Mutating a minibinder against a bacterial NIPSNAP family protein

The target is a bacterial NIPSNAP family protein, or possibly one domain of it: MIYDMRTYDIAMGKTPEYMEAVREIALPVRETYGIKLAGWYYTDIGALNKVVHIWAYRDFAHFEEAREAFRTDERWVNDYVPRVKGIILRQENQIMRASDFFESILMASDKTECEAEEAGPEDTDSGTDDVDKADTDSADAEEADAGEEAAESS

The starting binder is: GPPNPLMFILRLLFQAKESGELDESVAISYRVDNDVFENPKEFTVIAENKNGVKKELTRKDGKFSYEGGEPVSSKEELEKLVKEMIEDLKKN

Co-folded model of the target and the binder:
């Protein structure tokens, strides 16, 4: 796994609008291409209007391939790019490895979410919502760099 | 130059790490400061080894420069700059 850590300076007061665009558009688009979200944070105290977010890829081939793919995706080009234009003022990216203990914790968390779905308040009821354990596969990978890339920052 | 110069540089640096030519601990980053919402015409790729040696490869005005050296524009010249960057990170 390789990790793309992105640090963005956001236009003043625009972090909520940015997060909505991410949630609604960029996160689902990236999920299509197997990109996993490994973290997404914004400033509460300190240097305001900053977002730090981390996206996981299988390897560099996946990183290169997936980025080319989502940049030409119609949802990205037609819906996401216009919505985030003018919001991201600066970006810095770091291509990283994760520590063994972090990856172990991350993988355990995904399995726990999968298994917890059965722990609903009742037993084996007739519900069809035991959607299974596939959830962990889609929860990762995303996002934020999308706005910046779609704005052709790099 | 190559059609996606940033990705070209990153690919060469990661290939060097995969082959063992560069130590796996070499940190790679890049920065875009002035044009977040257009295809970036300017960027800086930064690599730092475990000894704190930090090297920079910059694109500006359609040309590439390594550590403030003579700007170049061809793909072959860019590849040479990346190889020079790799050598410097190995030796220091």
């Amino acid at each position: 796994m390789i990790y793309d850590m992105r640090t963005y300076d956001i236009a003043m007061g625009k972090t909520p609008e940015y997060m909505e665009a991410v949630r609604e558009i960029a996160l689902p688009v990236r999920e299509t291409y197997g990109i996993k979200l490994a973290g997404w944070y914004y400033t509460d105290i300190g240097a305001l209007n900053k977002v730090v977010h981390i996206w996981a890829y299988r390897d560099f081939a996946h990183f290169e391939e997936a980025r080319e793919a989502f940049r030409t995706d119609e949802r990205w080009v037609n819906d996401y790019v216009p919505r985030v234009k003018g919001i991201i003022l600066r970006q810095e990216n770091q291509i990283m490895r994760a520590s063994d203990f972090f990856e172990s914790i991350l993988m355990a968390s995904d399995k726990t979410e999968c298994e917890a779905e059965e722990a609903g308040p009742e037993d084996t009821d007739s519900g069809t919502d035991d959607v299974d354990k596939a959830d962990t596969d889609s929860a990762d990978a995303e996002e934020a760099d999308a706005g910046e890339e779609a704005a052709e920052s790099s | 130059g190559p059609p996606n110069p940033l990705m070209f540089i990153l690919r060469l640096l990661f290939q060097a790490k995969e082959s063992g030519e560069l130590d796996e601990s070499v940190a790679i980053s890049y920065r875009v400061d002035n044009d977040v919402f257009e295809n970036p015409k300017e960027f800086t790729v930064i690599a730092e080894n475990k000894n704190g040696v930090k090297k920079e490869l910059t694109r500006k005005d359609g040309k590439f420069s390594y550590e403030g050296g003579e700007p170049v524009s061809s793909k072959e010249e860019l590849e040479k700059l990346v190889k020079e960057m790799i050598e410097d990170l190995k030796k220091n």

All structures and binding effects here are computed, and none has been tested experimentally.

The first variant, p.Val36Phe with p.Phe37Thr, seems in the model to enhance affinity. In this binder loop, Val36 reaches only target Ile88, whereas Phe36 extends along Ile88, Leu89, Arg90 and Gln91. Thr37 gives up its predecessor's contact with target Lys85, and the binder repositions. The ring is plausibly better placed at 36, though the two effects are not separated. This becomes the working design.

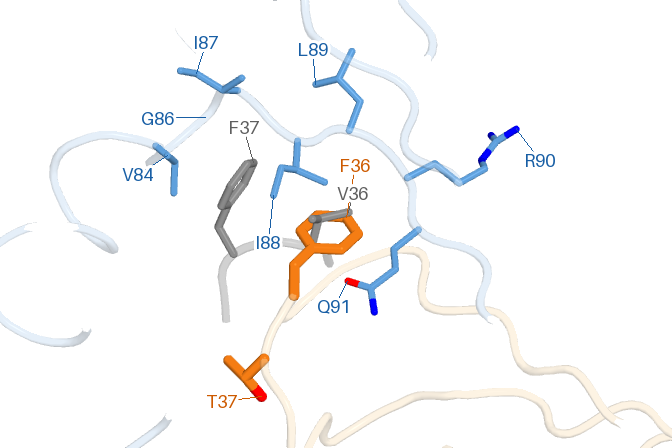
Binder p.Val36Phe and p.Phe37Thr beside target Ile88 to Gln91, with old side chains gray, new ones orange and target residues blue. Throughout, dashed lines are the polar contacts of just the one model drawn; the text counts only contacts that most of the models share.

Under p.Asp33Asn, p.Phe36Val and p.Thr37Ala together, predicted affinity goes down. The binder moves, loop residue 33 loses its salt bridge to target Arg90, and Val36 retreats to Ile88 alone. Position 37 has no stable partner either way. Either lost interaction could be responsible, and none of the three mutations is kept.

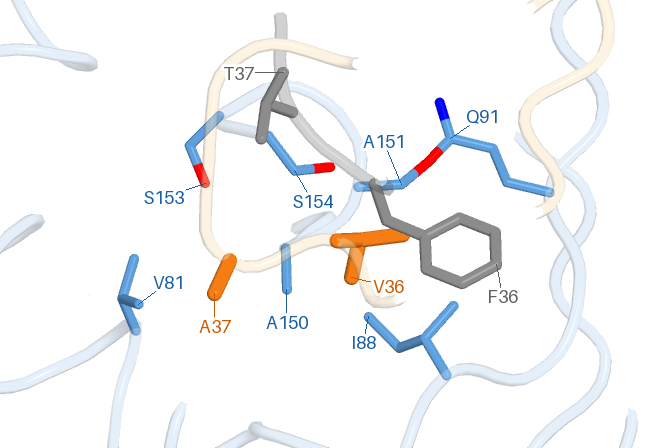
Binder p.Phe36Val and p.Thr37Ala near target Ile88 and Gln91.

For p.Phe14Trp with p.Phe36Leu, the computed verdict is a loss. Trp14, on the binder's first helix, adds target Ile95 and Arg97 to the Ile2 and Phe60 contacts made by phenylalanine. Leu36, although hydrophobic, holds only target Ile88. What is surrendered at the loop may outweigh what the helix gains, and the working design stands.

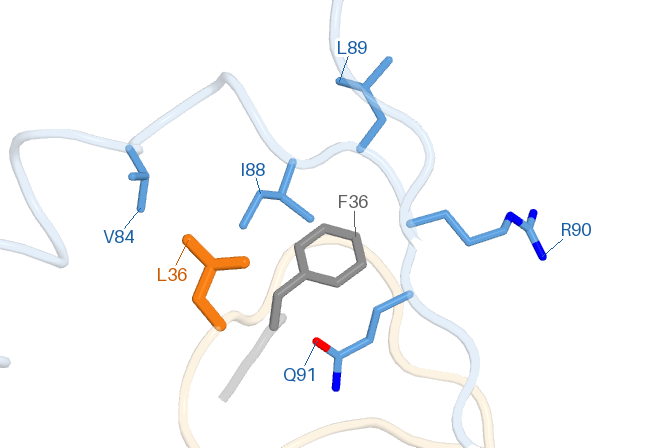
Binder p.Phe36Leu alongside target Ile88, Leu89, Arg90 and Gln91.

Taken on its own, p.Phe14Trp appears to favor binding in the model. The indole again spans target Ile2, Phe60, Ile95 and Arg97, and its broad face should suit both the hydrophobic side chains and the long arginine. Trp14 joins the working design, and the previous loss can now be traced to Leu36.

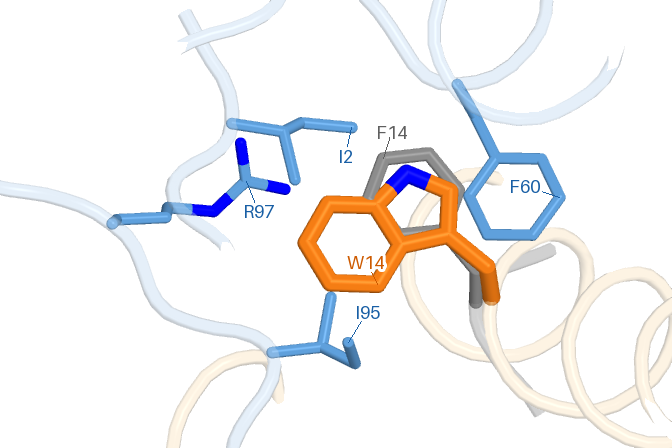
Binder p.Phe14Trp among target Ile2, Phe60, Ile95 and Arg97.

According to the prediction, p.Trp14Val with p.Thr37Met makes the binder much worse at holding the target. Val14 retains only target Phe60, and Met37, like threonine, finds no lasting partner. As the binder resettles, its Met7, Arg31 and Phe36 lose touch with target Phe60, Glu92 and Gln91, respectively. Removing the large ring is the likelier cause, and Trp14 and Thr37 stay.

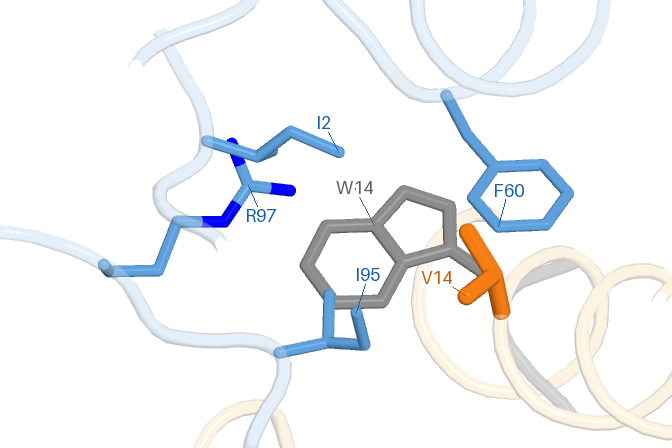
Binder p.Trp14Val with target Ile2, Phe60, Ile95 and Arg97.

The mutation p.Val32Asn seems to diminish predicted affinity sharply. Residue 32 lies in the binder's first strand, which pairs with a target strand. Its backbone hydrogen bond to target Gln91 survives, but valine's snug fit against that residue is gone. Asparagine is more polar and a poorer strand former, either of which could matter. Val32 is retained.

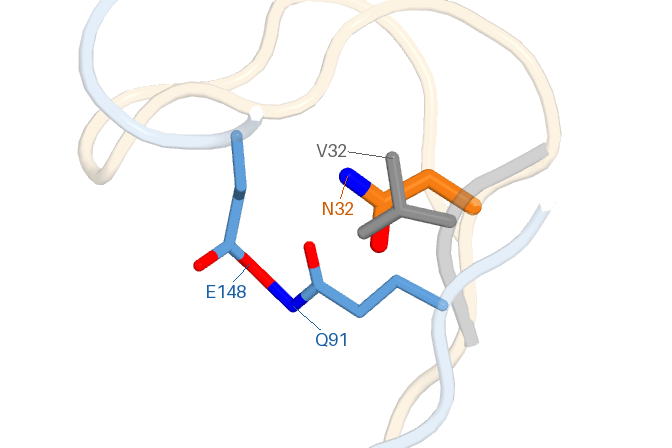
Binder p.Val32Asn near target Gln91 and Glu148.

Under p.Pro3Tyr, p.Ala27Ser and p.Asp33Asn, modeled affinity goes up. Neither position 3, near the binder's N terminus, nor position 27, in its first strand, engages the target consistently before or after. Asn33 trades the salt bridge with target Arg90 for a glancing approach to Leu89 and Arg90. The contacts do not explain the gain, but evidently that bridge is dispensable. All three enter the working design.

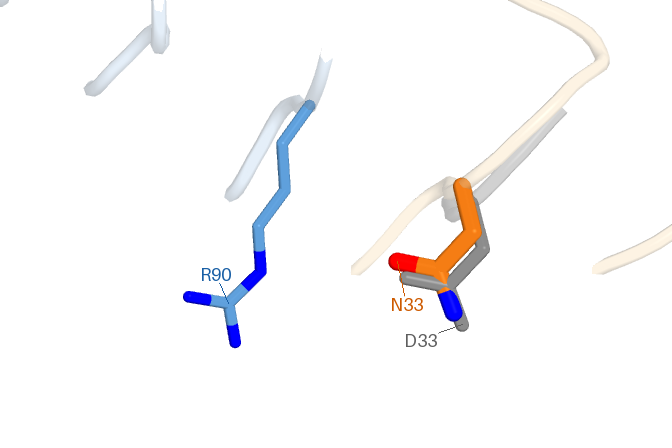
Binder p.Asp33Asn next to target Arg90.

The predicted verdict on p.Leu6Glu with p.Pro40Ala is a heavy loss. Leu6, in the first helix, only grazes target Arg67, and Glu6 makes no salt bridge there; loop position 40 has no regular partner in either form. Yet the binder slips. Its Phe36 gains target Gly86 but leaves Arg90, while Ile28 and Tyr30 lose hydrogen bonds to target Ile95 and Arg67. The original residues may support the binder's shape, and both remain.

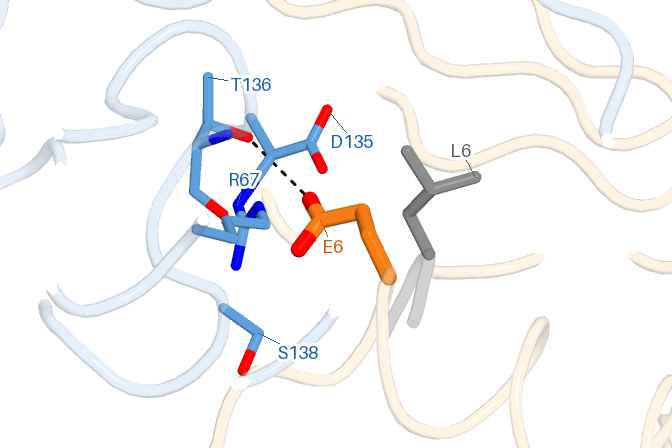
Binder p.Leu6Glu with target Arg67, Asp135, Thr136 and Ser138.

Taken together, p.Glu38Arg and p.Asn39Lys appear to disfavor binding strongly in the model. Glu38, in the binder's loop, forms salt bridges with target Arg6 and Arg67 and rests against Phe70 and Arg71. Arg38 abandons these and merely brushes target Glu142 and Asp145, while Lys39 brings a positive charge near Arg71, which asparagine only skimmed. The binder is displaced, loosening its Val32 and Phe36 contacts. Repulsion by the target's arginines is a reasonable reading, and the pair is dropped.

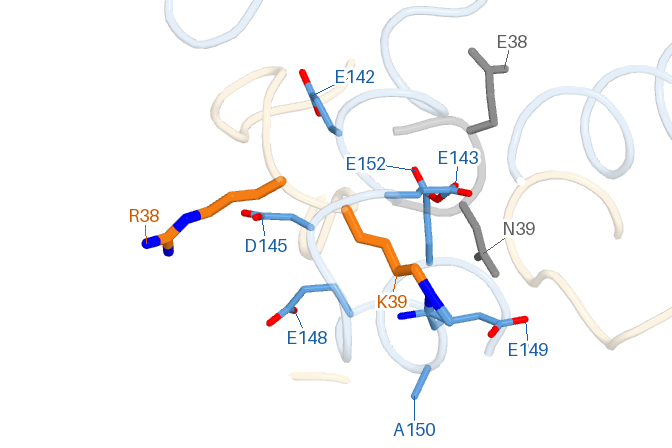
Binder p.Glu38Arg and p.Asn39Lys near target Glu142, Asp145 and Glu152, with the old binder superposed on the new pose.

The prediction is that p.Phe36Thr leaves the binder worse at holding the target. Thr36 keeps Ile88 but loses target Leu89, Arg90 and Gln91, along with a backbone hydrogen bond to Glu149. A new backbone bond from binder Asn34 to target Leu89 does not make up for it. Like valine and leucine, threonine apparently lacks the ring's reach, so Phe36 stays.

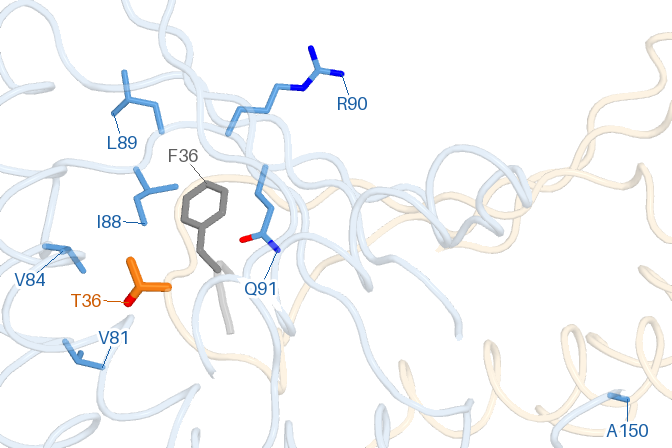
Binder p.Phe36Thr beside target Ile88 to Gln91.

The mutation p.Glu38Lys seems, by computation, to diminish affinity greatly. Lys38 does find a salt bridge, with target Glu68, as well as a backbone hydrogen bond to Arg67 and continued contact with Arg71. But the bridges to Arg6 and Arg67 disappear, and binder Tyr30 and Val32 lose their hydrogen bond to target Arg67 and their packing against Gln91, respectively. This arginine-rich site appears to prefer an acid, and Glu38 is kept.

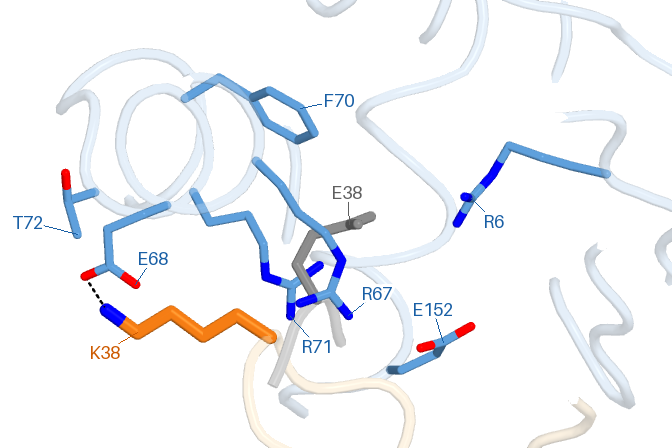
Binder p.Glu38Lys among target Arg6, Arg67, Glu68, Phe70 and Arg71.

Under p.Ile28Val with p.Glu38Asp, expected affinity falls steeply. Val28, in the first strand, preserves the backbone hydrogen bond to target Ile95. Asp38 keeps the bridge to target Arg67 and the contact with Arg71 but no longer reaches Arg6 or Phe70. That suggests length matters as well as charge, although Val28 may share the cost. Neither is adopted.

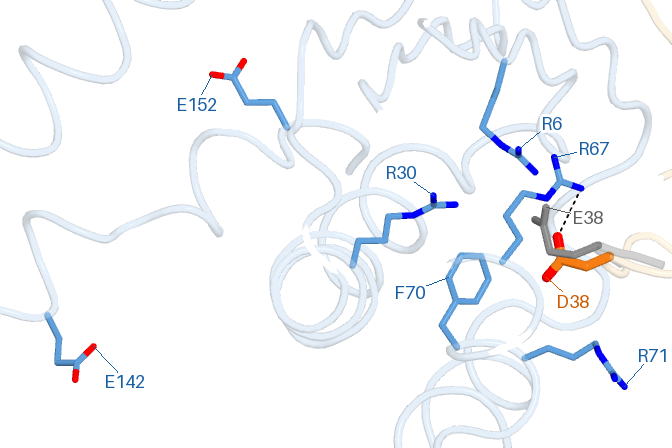
Binder p.Glu38Asp with target Arg6, Arg67, Phe70 and Arg71.

For p.Lys75Leu, the computed verdict is neutral. This position on the binder's second helix lies away from the target with either side chain. A new contact between binder Pro2 and target Glu68 brings no evident benefit, and the working design keeps Lys75.

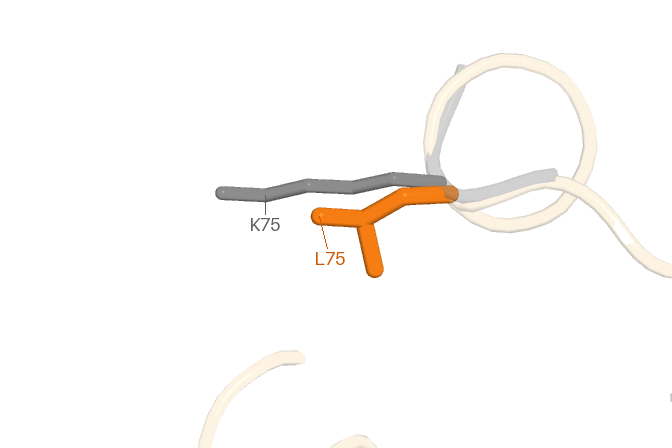
Binder p.Lys75Leu, with no target residue close enough to show.

By itself, p.Glu18Trp appears to disfavor modeled binding severely. Both side chains make only marginal contact with target Arg97, but binder Trp14, one helical turn away, now loses Ile95 and Arg97. The second indole probably crowds the first out of its seat. Glu18 remains.

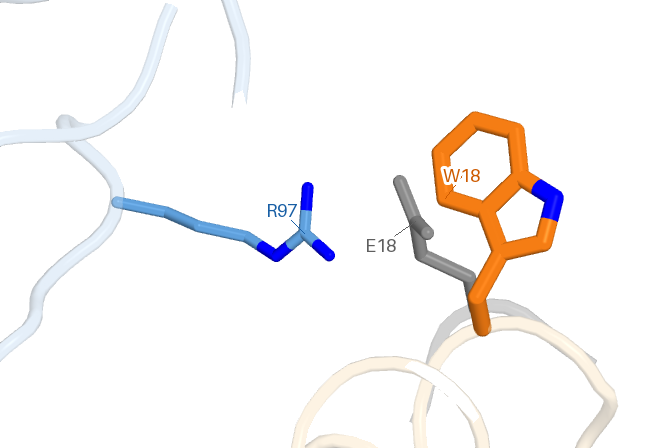
Binder p.Glu18Trp near target Arg97.

According to the prediction, p.Ile28Val with p.Asn33Met weakens the binder's hold on the target. Val28 again maintains the backbone bond to target Ile95, Met33 lies against Arg90 more fully than asparagine did, and binder Glu18 gains a salt bridge to target Arg97. These contacts do not account for the loss. Val28 has now featured in two unfavorable variants, but never alone. Both mutations are set aside.

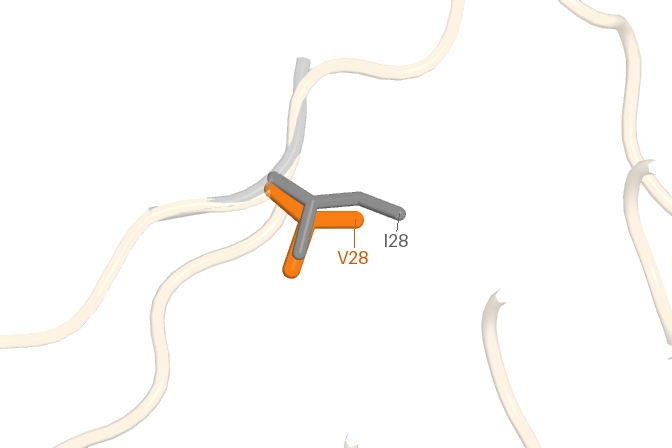
Binder p.Ile28Val, with no target residue near enough to draw.

The combination of p.Arg11Phe, p.Asp35Glu and p.Thr37Pro seems to diminish predicted affinity drastically. In the working design, Arg11 on the first helix lies against target Phe60 and bridges to Glu64, Thr37 touches target Glu149, and Asp35 has no consistent partner. The variant cannot be placed reliably on the target, so its contacts are unknown. Losing the bridge or constraining the loop with proline could each contribute, and nothing is carried forward.

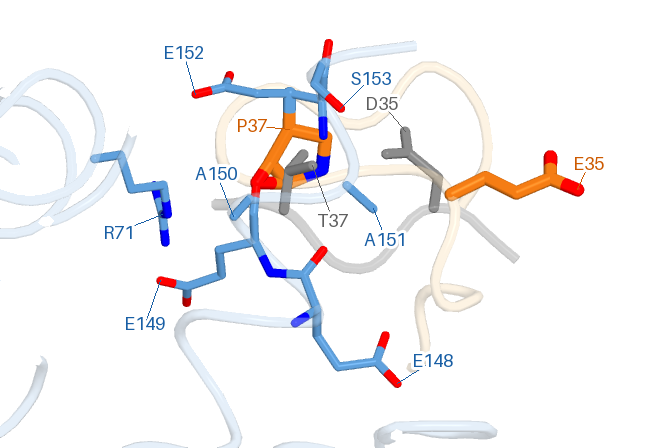
Binder p.Thr37Pro and p.Asp35Glu near target Arg71 and Glu148 to Ser153.

Under p.Gly62Lys, computed affinity holds steady. This binder loop position stays clear of the target before and after, and an added contact between binder Asn39 and target Arg71 makes no apparent difference. The working design keeps Gly62.

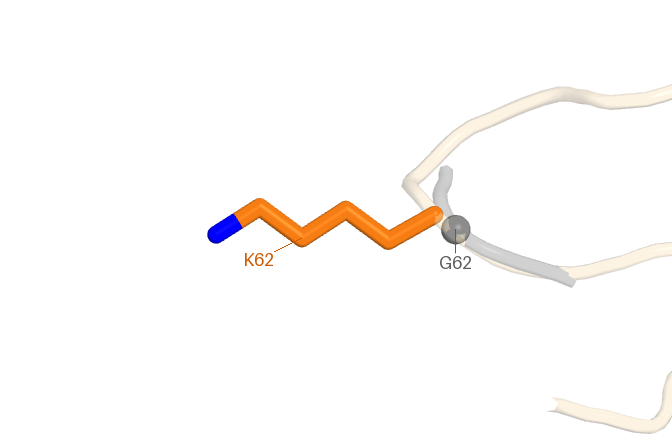
Binder p.Gly62Lys, with no target residue within drawing range.

The predicted verdict on p.Leu10Ile is neutral. Either isomer, on the binder's first helix, sits against target Phe60, so this contact apparently tolerates a change in branching. Leu10 stays.

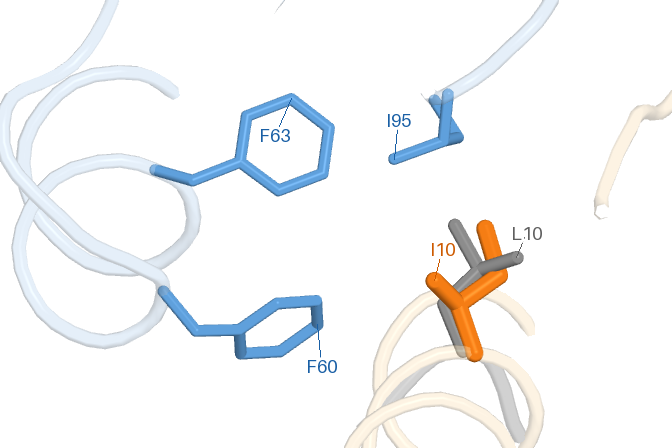
Binder p.Leu10Ile beside target Phe60, Phe63 and Ile95.

The best design overall carries p.Pro3Tyr, p.Phe14Trp, p.Ala27Ser, p.Asp33Asn, p.Val36Phe and p.Phe37Thr. It is predicted to bind far better than the starting binder, with a confidently modeled interface. Its sequence is: GPYNPLMFILRLLWQAKESGELDESVSISYRVNNDFTENPKEFTVIAENKNGVKKELTRKDGKFSYEGGEPVSSKEELEKLVKEMIEDLKKN

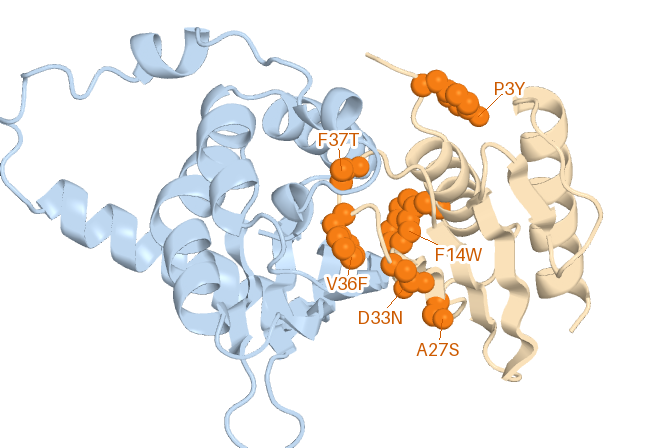
The final complex, with the target pale blue, the binder pale orange and side chains that differ from the start as orange spheres.

The predictions favor a binder that pairs with the target's strand and braces it with an aromatic residue at each end. Binder Ile28, Tyr30 and Val32 make backbone hydrogen bonds to target Ile95, Asn93 and Gln91, and at 32 nonpolar valine does much better than asparagine. At one end, position 14 favors tryptophan, spanning target Ile2, Phe60, Ile95 and Arg97. At the other, position 36 favors phenylalanine along target Ile88 to Gln91. Binder Met7, Leu10 and Arg11 also cover target Phe60, with isoleucine tolerated at 10 and Arg11 bridging to Glu64. Position 38 favors glutamate, which has the charge and length to reach both target Arg6 and Arg67.

The models argue against smaller side chains at 14 or 36, a positive charge at 38 and a bulky ring at 18. Mutations at the remote positions 62 and 75 offer no predicted gain, and a new contact is no guarantee of one, particularly when it comes at the expense of these anchors.